Side-chain swaps in a nanobody against RsfS

The target is the ribosomal silencing factor RsfS from Actinomycetota: MEAQEIVEIAAQAAAEKLATDISIIDVSSIFVITDYFMICSGQTGRQVQTIAENIEDKLRELKVRKIGLEGDKEKSWILLDFGAVIVHIFTQEQRNFYQLEKLWSDAPRRTWETG

The starting binder is a 126-residue nanobody: QVQLQESGGGLVQAGGSLRLSCAASGGIFSYYNMAWFRQAPGKAREFAAGIFAANGNTDYEDSVKGRFTISRDNAKNTMYLQMNSLKPEDTAVYYCAAKAALYIFGISSESKYAYWGKGTQVTVSS

Predicted complex (target, then binder):
């Protein structure tokens, strides 16, 4: 499955669980180890976990398995590593704290708005 | 490909200070989280200090907290480790390491660090 298909399925799965501010950033010209970086927000740690679980479930149905999972104890952020796609799910507070997306302000990006 | 080169190691008396530098080339330095690891004789390599690219926050191993200060200068593609109040137990080879800023967790874990320097020896005599 192509990296673009994986990230779009992840974005739609996040939207199904009411993730907000879903951004997809093309980092393939910057890093050799991954092609897309997706960031989205949940309102609470519980919603962050629900978003992550739905993304993983939808991709597992298509035989795409995560190769990494990281997060804090309170679920204020979770990372899913699918190799060609890396997904970050934050509470808004933690998203503002880490400021990851500003590092790639010049990279191609889009906001996920349909799905 | 990122290349890392440490400098500033040497022999120092207990209570003294050293400043290590890690010069980076071959990539865009600002896209990488950076860390110092150290390996004492006969021991596993361990995390000493790390610094995040995006927000500049730092993390320290408990044994060096308050004595060591990590910093970075993106304009010079260089990371530093200021080591004050040195103790004989700080004697080690110090390595700088870099990982993609996409990996915000495990700053203290060797996993995901793709680029490593050759190391610089710090020896603290009593």
């Amino acid at each position: 499955m192509e990296a673009q298909e994986i990230v779009e399925i992840a974005a739609q799965a996040a939207a199904e669980k009411l993730a907000t501010d879903i951004s997809i950033i093309d980092v393939s010209s910057i890093f050799v180890i991954t092609d897309y970086f997706m960031i989205c927000s949940g309102q609470t740690g519980r919603q962050v976990q629900t978003i992550a679980e739905n993304i993983e479930d939808k991709l597992r149905e298509l035989k795409v398995r995560k190769i990494g999972l990281e997060g804090d104890k309170e679920k204020s952020w979770i990372l899913l590593d699918f190799g060609a796609v890396i997904v970050h799910i934050f509470t808004q507070e933690q998203r503002n704290f880490y400021q990851l997306e500003k590092l790639w302000s010049d990279a191609p990006r889009r906001t996920w708005e349909t799905g | 490909q990122v290349q890392l080169q440490e400098s500033g190691g040497g022999l120092v008396q207990a209570g003294g200070s050293l400043r290590l530098s890690c010069a980076a080339s071959g990539g865009i330095f600002s896209y990488y989280n950076m860390a110092w690891f150290r390996q004492a004789p006969g021991k596993a390599r361990e995390f000493a200090a790390g610094i995040f690219a995006a927000n500049g926050n730092t993390d320290y191993e408990d044994s060096v907290k308050g004595r060591f200060t990590i910093s970075r200068d993106n304009a010079k593609n260089t990371m530093y480790l200021q080591m004050n109040s040195l103790k004989p137990e700080d004697t080690a080879v110090y390595y700088c390491a870099a990982k993609a800023a996409l990996y915000i967790f495990g700053i203290s874990s060797e996993s995901k660090y793709a680029y490593w320097g050759k190391g610089t020896q710090v020896t603290v005599s009593s």

The site spans target strands carrying Glu70, Trp77, Leu79, Ile86 and His88, helical residues around Phe97 and Leu103, and a loop bearing Phe31. At the start, the nanobody's CDR3 lies against the strands, CDR2 meets the helical residues, and CDR1 touches the loop. Numbering is sequential along each chain, with no antibody scheme applied. All structures here are modeled, so every effect on binding is a prediction and not a measurement. Each candidate is built on the best design so far, called the working design, and compared with it.

1. With A53I and A54H in CDR2, computed binding goes down. Both alanines sit against the target's Leu103, and the candidate has no reliable docked position. The larger side chains may crowd this spot, though their effects cannot be separated.

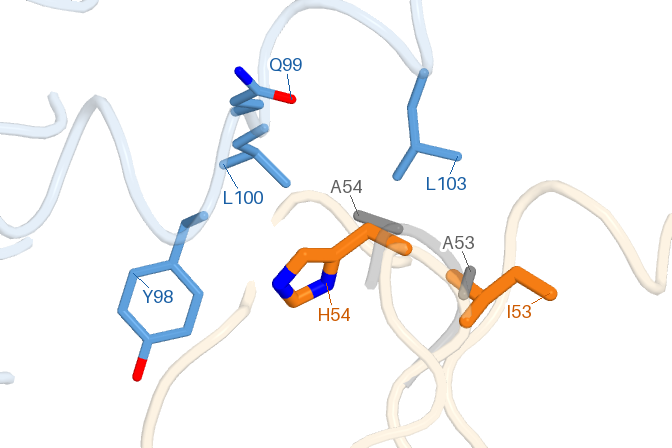
A53I and A54H near target Leu100 and Leu103, with old side chains in gray, new ones in orange and target residues in blue. Only one of the repeated predictions is pictured each time, with dashes for its possible hydrogen bonds; the text counts only contacts that most of the models share.

2. Pairing I104T with F105Y in CDR3 lowers computed binding. Binder Ile104 touches the target's Trp77, Phe90, Tyr98 and Leu100, whereas threonine keeps only Trp77 and Leu100. Tyr105 retains the phenylalanine's contacts with target Glu70 and Trp77 but loses Leu79. Thinner hydrophobic packing is a plausible cause.

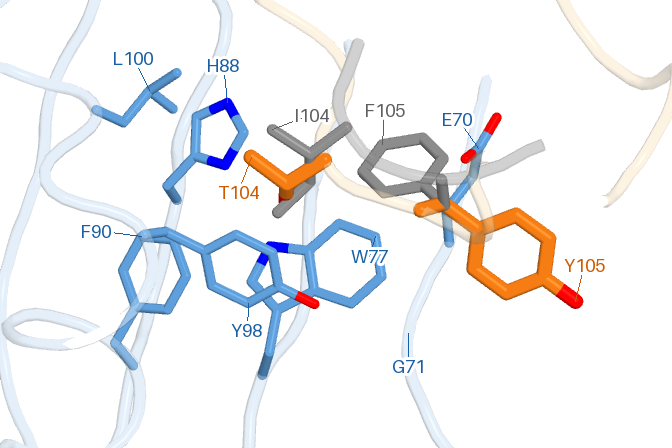
I104T and F105Y with target Glu70, Trp77, Phe90, Tyr98 and Leu100.

3. The swaps N57P and Y113D send computed binding sharply down. Asn57 in CDR2 rests on target Phe97, while Tyr113 in CDR3 has no lasting contact with the target. The new complex is too uncertain to inspect. Proline could distort CDR2, or aspartate could unsettle CDR3.

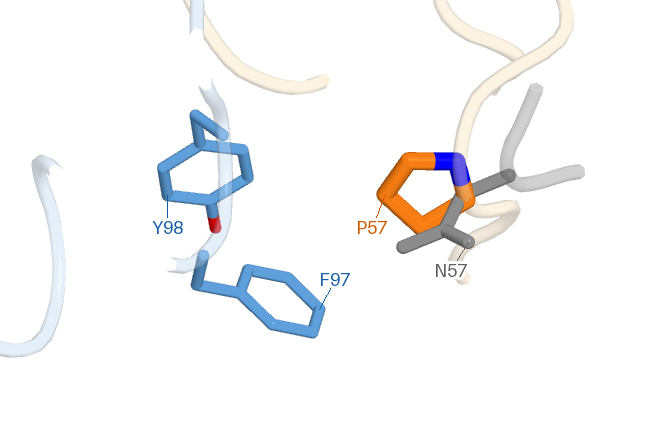
N57P beside target Phe97 and Tyr98.

4. Computed binding falls steeply with Y31F and N55P. In CDR1, Tyr31 lies against the target's Ile30, Phe31 and Trp104, and in CDR2, Asn55 hydrogen-bonds to the backbone of target Phe97. No dependable placement emerges. Proline cannot donate that hydrogen bond, which makes it a suspect, but neither swap is tested alone.

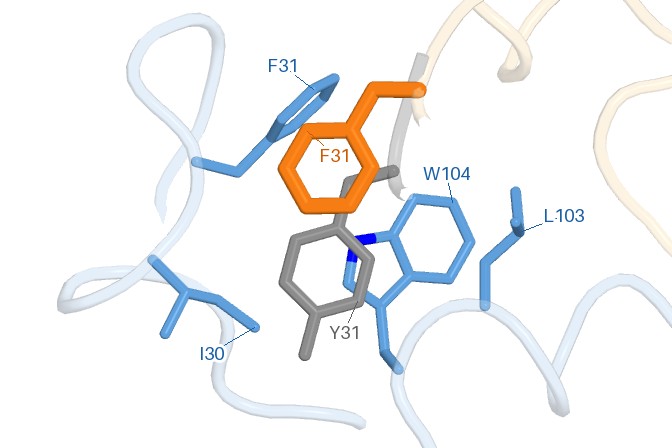
Y31F among target Ile30, Phe31, Leu103 and Trp104.

5. On its own, Y32L brings computed binding down. The CDR1 tyrosine touches target Phe31, and with leucine the model cannot settle on a binding position. The flat ring may suit that aromatic neighbor better, or it may help support the binder's loops.

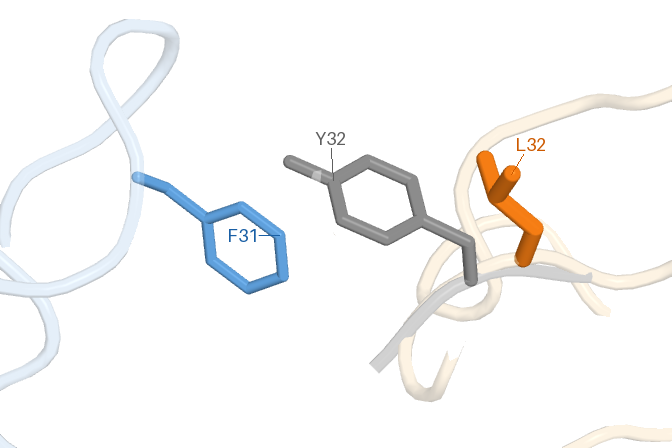
Y32L next to target Phe31.

6. Combining A100G and I104V in CDR3 also reduces computed binding. Binder Ala100 contacts target Phe31, and Ile104 fills the patch around target Trp77 and Tyr98. Each swap removes a methyl group, and glycine adds flexibility. The fit may therefore loosen, but the modeled complex is too unsure to confirm it.

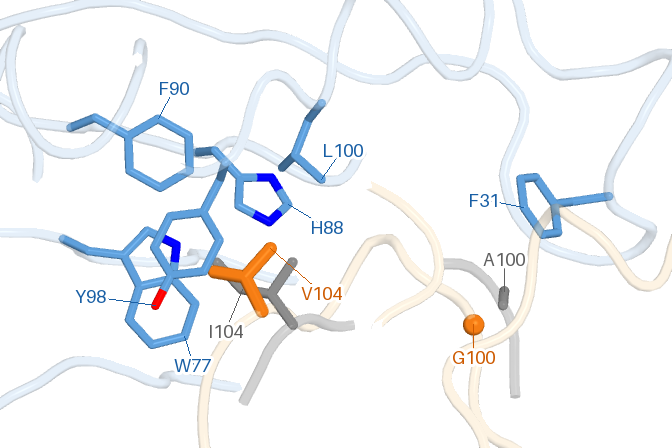
A100G and I104V with target Phe31, Trp77, Phe90, Tyr98 and Leu100.

7. A54E together with L102G produces a large drop in computed binding. Ala54 borders target Leu103, and Leu102 in CDR3 nestles against target Phe31, Phe37 and Ile86 while its backbone hydrogen-bonds to His88. The candidate finds no convincing pose. A charge beside a leucine and an emptied hydrophobic pocket could both be costly.

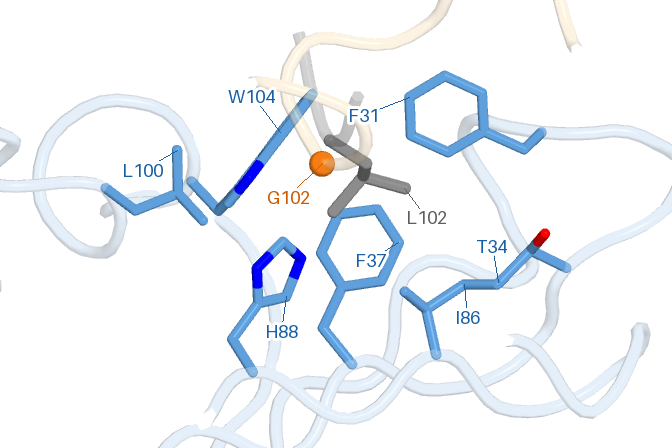
L102G with target Phe31, Phe37, Ile86 and His88.

8. With N57R and I104P, computed binding goes up, and this candidate becomes the working design. Arg57 lies on target Phe97, as the asparagine did. Pro104 keeps target Tyr98 and Leu100 and trades Trp77 and Phe90 for His88. Elsewhere, binder Asn55 gains a hydrogen bond to target Gln99 and Tyr103 reaches Leu79, while contacts with target Phe31, Ile33 and Glu70 are lost by binder Tyr32, Tyr103 and Phe105, respectively. Proline may hold CDR3 in a useful shape, and arginine offers a long surface to an aromatic ring, but the gain belongs to the pair.

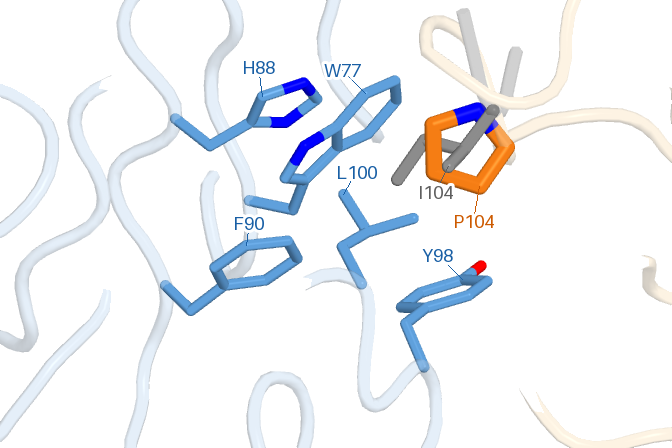
I104P with target Trp77, His88, Phe90, Tyr98 and Leu100.

9. Y31E and A53V take computed binding far down. In the working design, Tyr31 contacts target Ile30 and Trp104, and Ala53 only grazes Leu103. The candidate cannot be placed with confidence. Glutamate may be ill suited to this nonpolar patch, or valine may be too bulky for CDR2.

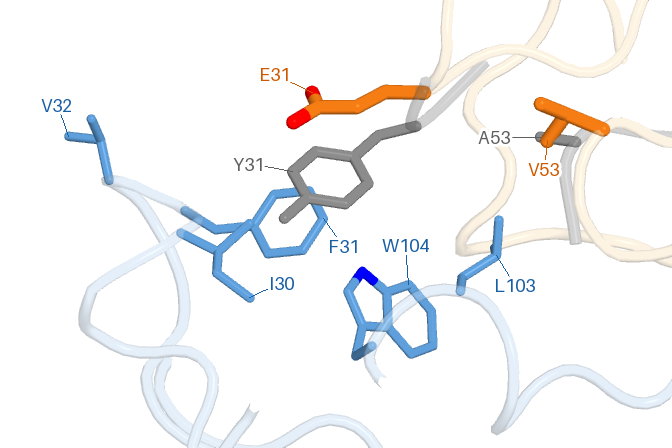
Y31E and A53V near target Ile30, Phe31, Leu103 and Trp104.

10. The single swap F105L raises computed binding and is carried forward. Leucine keeps the phenylalanine's current partners, target Asp72 and Trp77, and adds Tyr98. Binder Ala54 gains target Leu100, Leu102 packs against His88, and Pro104 shifts from His88 to Phe90, although Tyr103 loses a hydrogen bond to Asp81. The smaller side chain may let the loop seat differently.

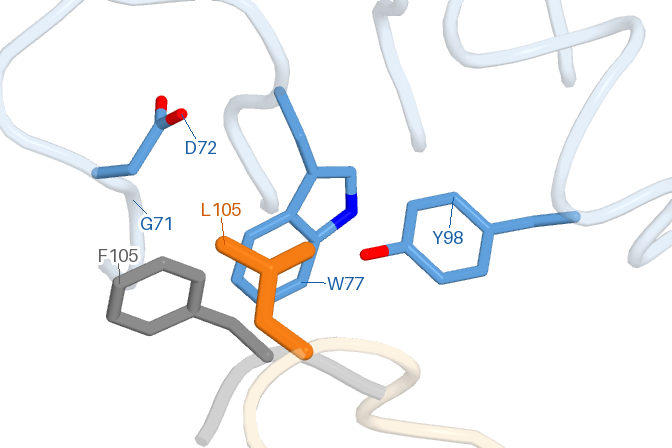
F105L with target Asp72, Trp77 and Tyr98.

11. Under Y103M and L105R, computed binding drops a long way. Binder Tyr103 lies on target Glu70 and Leu79, and Leu105 on Asp72, Trp77 and Tyr98. Although arginine might seem a match for the nearby acids, no trustworthy complex results. Losing the ring at 103 or partly burying a charge at 105 could be responsible.

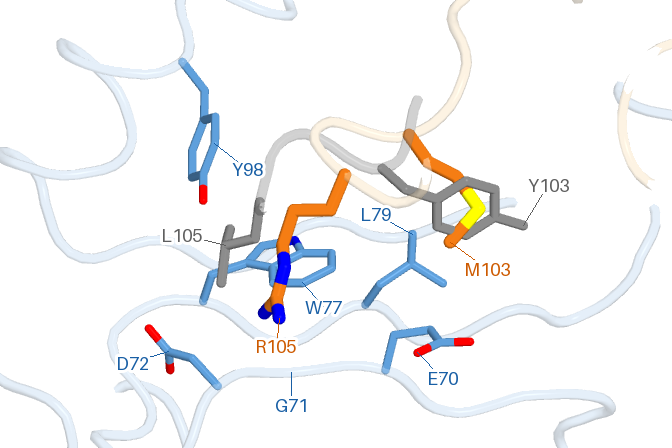
Y103M and L105R with target Glu70, Asp72, Trp77, Leu79 and Tyr98.

12. A54G alone cuts computed binding severely. The alanine's methyl group sits against target Leu100 and Leu103, and without it the binder's placement becomes uncertain. Glycine probably gives up that packing and makes CDR2 more mobile.

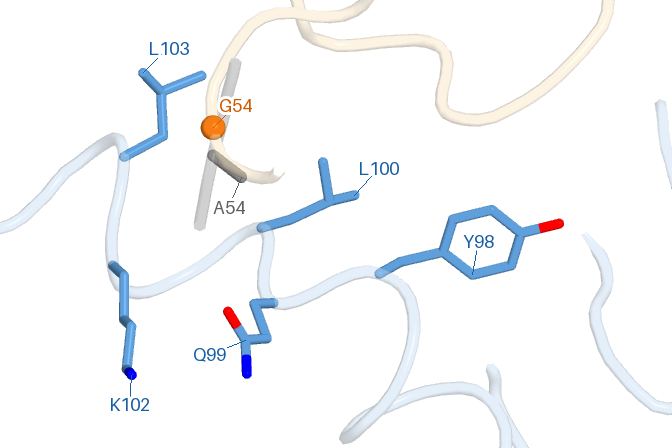
A54G beside target Leu100 and Leu103.

13. Y31I with L105N leaves computed binding about level, and the working design stays. Binder Tyr31 touches target Ile30, Phe31, Leu103 and Trp104, but isoleucine reaches only Phe31. Asn105 keeps target Trp77 and lets go of Asp72 and Tyr98. The shrinking contacts do not explain the steady result, though they suggest some tolerance at both positions.

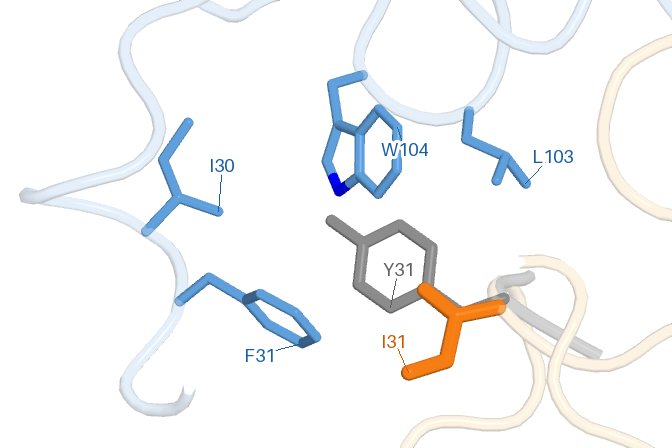
Y31I with target Ile30, Phe31, Leu103 and Trp104.

14. Computed binding goes down heavily with P104V. Valine keeps the proline's contacts with target Trp77 and Tyr98 and exchanges Phe90 for Leu100. Binder Tyr32, Ala100 and Leu102 gain contact with target Phe31, but in CDR2, Phe52 leaves target Tyr98 and Asn55 loses hydrogen bonds to Gln99 and the Tyr98 backbone. Proline's rigidity may thus help position the whole binder, including the neighboring loop.

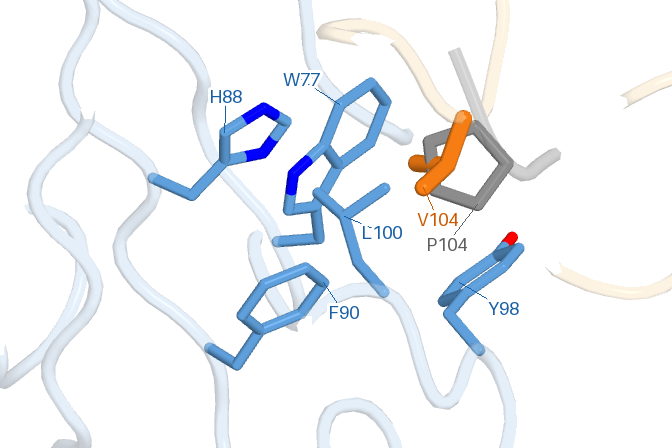
P104V with target Trp77, Phe90, Tyr98 and Leu100.

15. For A54V, the result is a steep fall in computed binding. Valine replaces the methyl facing target Leu100 and Leu103 with a branched group, and no clear binding position remains. Since glycine also fares badly here, the space seems sized for alanine.

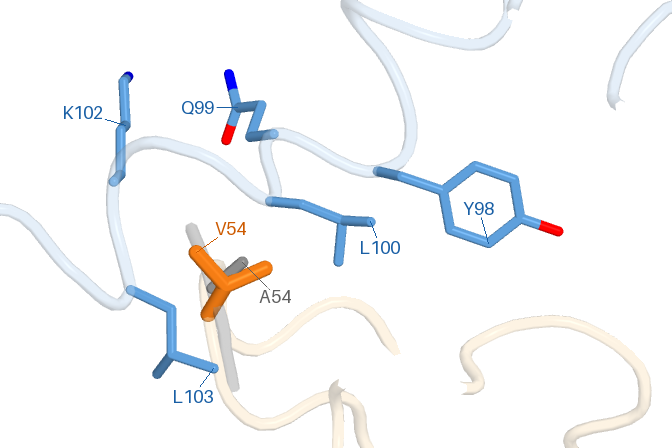
A54V beside target Leu100 and Leu103.

16. L102Y and L105Y together lift computed binding, giving a new working design. Binder Leu102 packs against target Phe37, His88 and Trp104. Tyrosine keeps Phe37 and Trp104, adds Phe31, Ile33 and Ile86, and hydrogen-bonds to His88 through its backbone. Tyr105 holds target Asp72 and Trp77 but loses Tyr98, and binder Tyr31 leaves Ile30. Fuller occupation of the pocket at 102 is an appealing explanation, though neither swap is isolated.

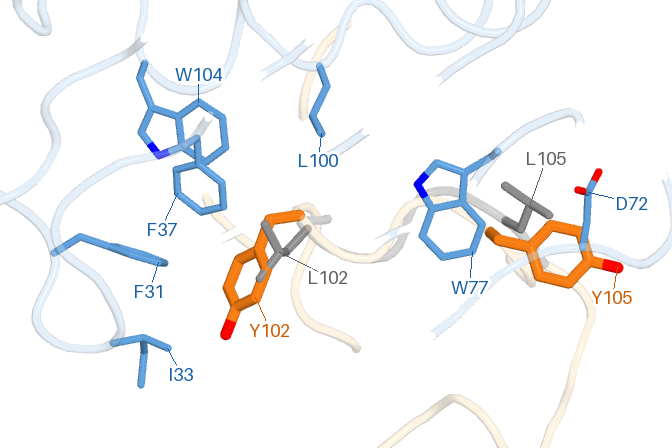
L102Y and L105Y with target Phe31, Ile33, Phe37, Asp72, Trp77 and Trp104.

17. With Y103H, computed binding goes up, and the swap is kept. Histidine preserves the tyrosine's contact with target Leu79 and adds a hydrogen bond to Glu70, while binder Pro104 loses touch with Phe90. The shorter ring appears to put a hydrogen-bond donor within reach of the acid while still covering the leucine.

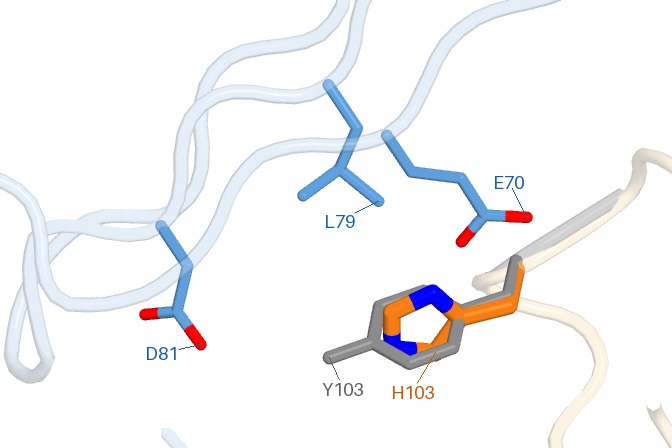
Y103H with target Glu70, Leu79 and Asp81.

The best design overall is candidate 17, which carries N57R, L102Y, Y103H, I104P and F105Y. Its computed binding is far above that of the start, and its interface is predicted with confidence.

Its sequence is: QVQLQESGGGLVQAGGSLRLSCAASGGIFSYYNMAWFRQAPGKAREFAAGIFAANGRTDYEDSVKGRFTISRDNAKNTMYLQMNSLKPEDTAVYYCAAKAAYHPYGISSESKYAYWGKGTQVTVSS

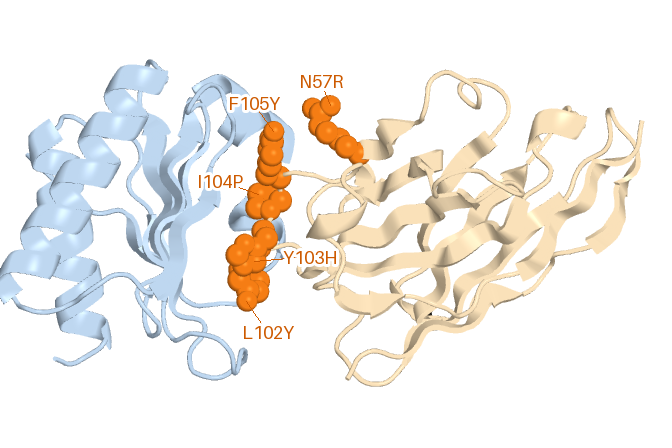
The final complex, with the target in pale blue, the binder in pale orange and side chains that differ from the start as orange spheres.

For this target, the predictions favor an interface carried by binder positions 102 to 105 in CDR3. They favor a large aromatic at 102 for the pocket lined by target Phe31, Ile33, Phe37, Ile86 and Trp104, and a histidine at 103 that serves both Glu70 and Leu79. Proline suits 104, against target Trp77 and Tyr98. Position 105 is more permissive, with leucine or tyrosine lying on Trp77. Binder Lys112 adds a salt bridge to target Glu70.

In CDR2, the predictions favor alanine at 54 against target Leu103, with Asn55 hydrogen-bonding to Gln99 and the backbone of Phe97 and Tyr98. Phe52 and Arg57 cover target Phe97. In CDR1, Tyr31 meets target Phe31 and Trp104, though isoleucine there is tolerated in one pairing.

The clearest things to avoid are glycine or valine at 54, valine in place of Pro104, and leucine at 32. Evidence from paired swaps is less certain, but it also argues against bulk at 53, proline at 55 or 57, glycine at 100 or 102, and charged side chains at 31, 54 or 105.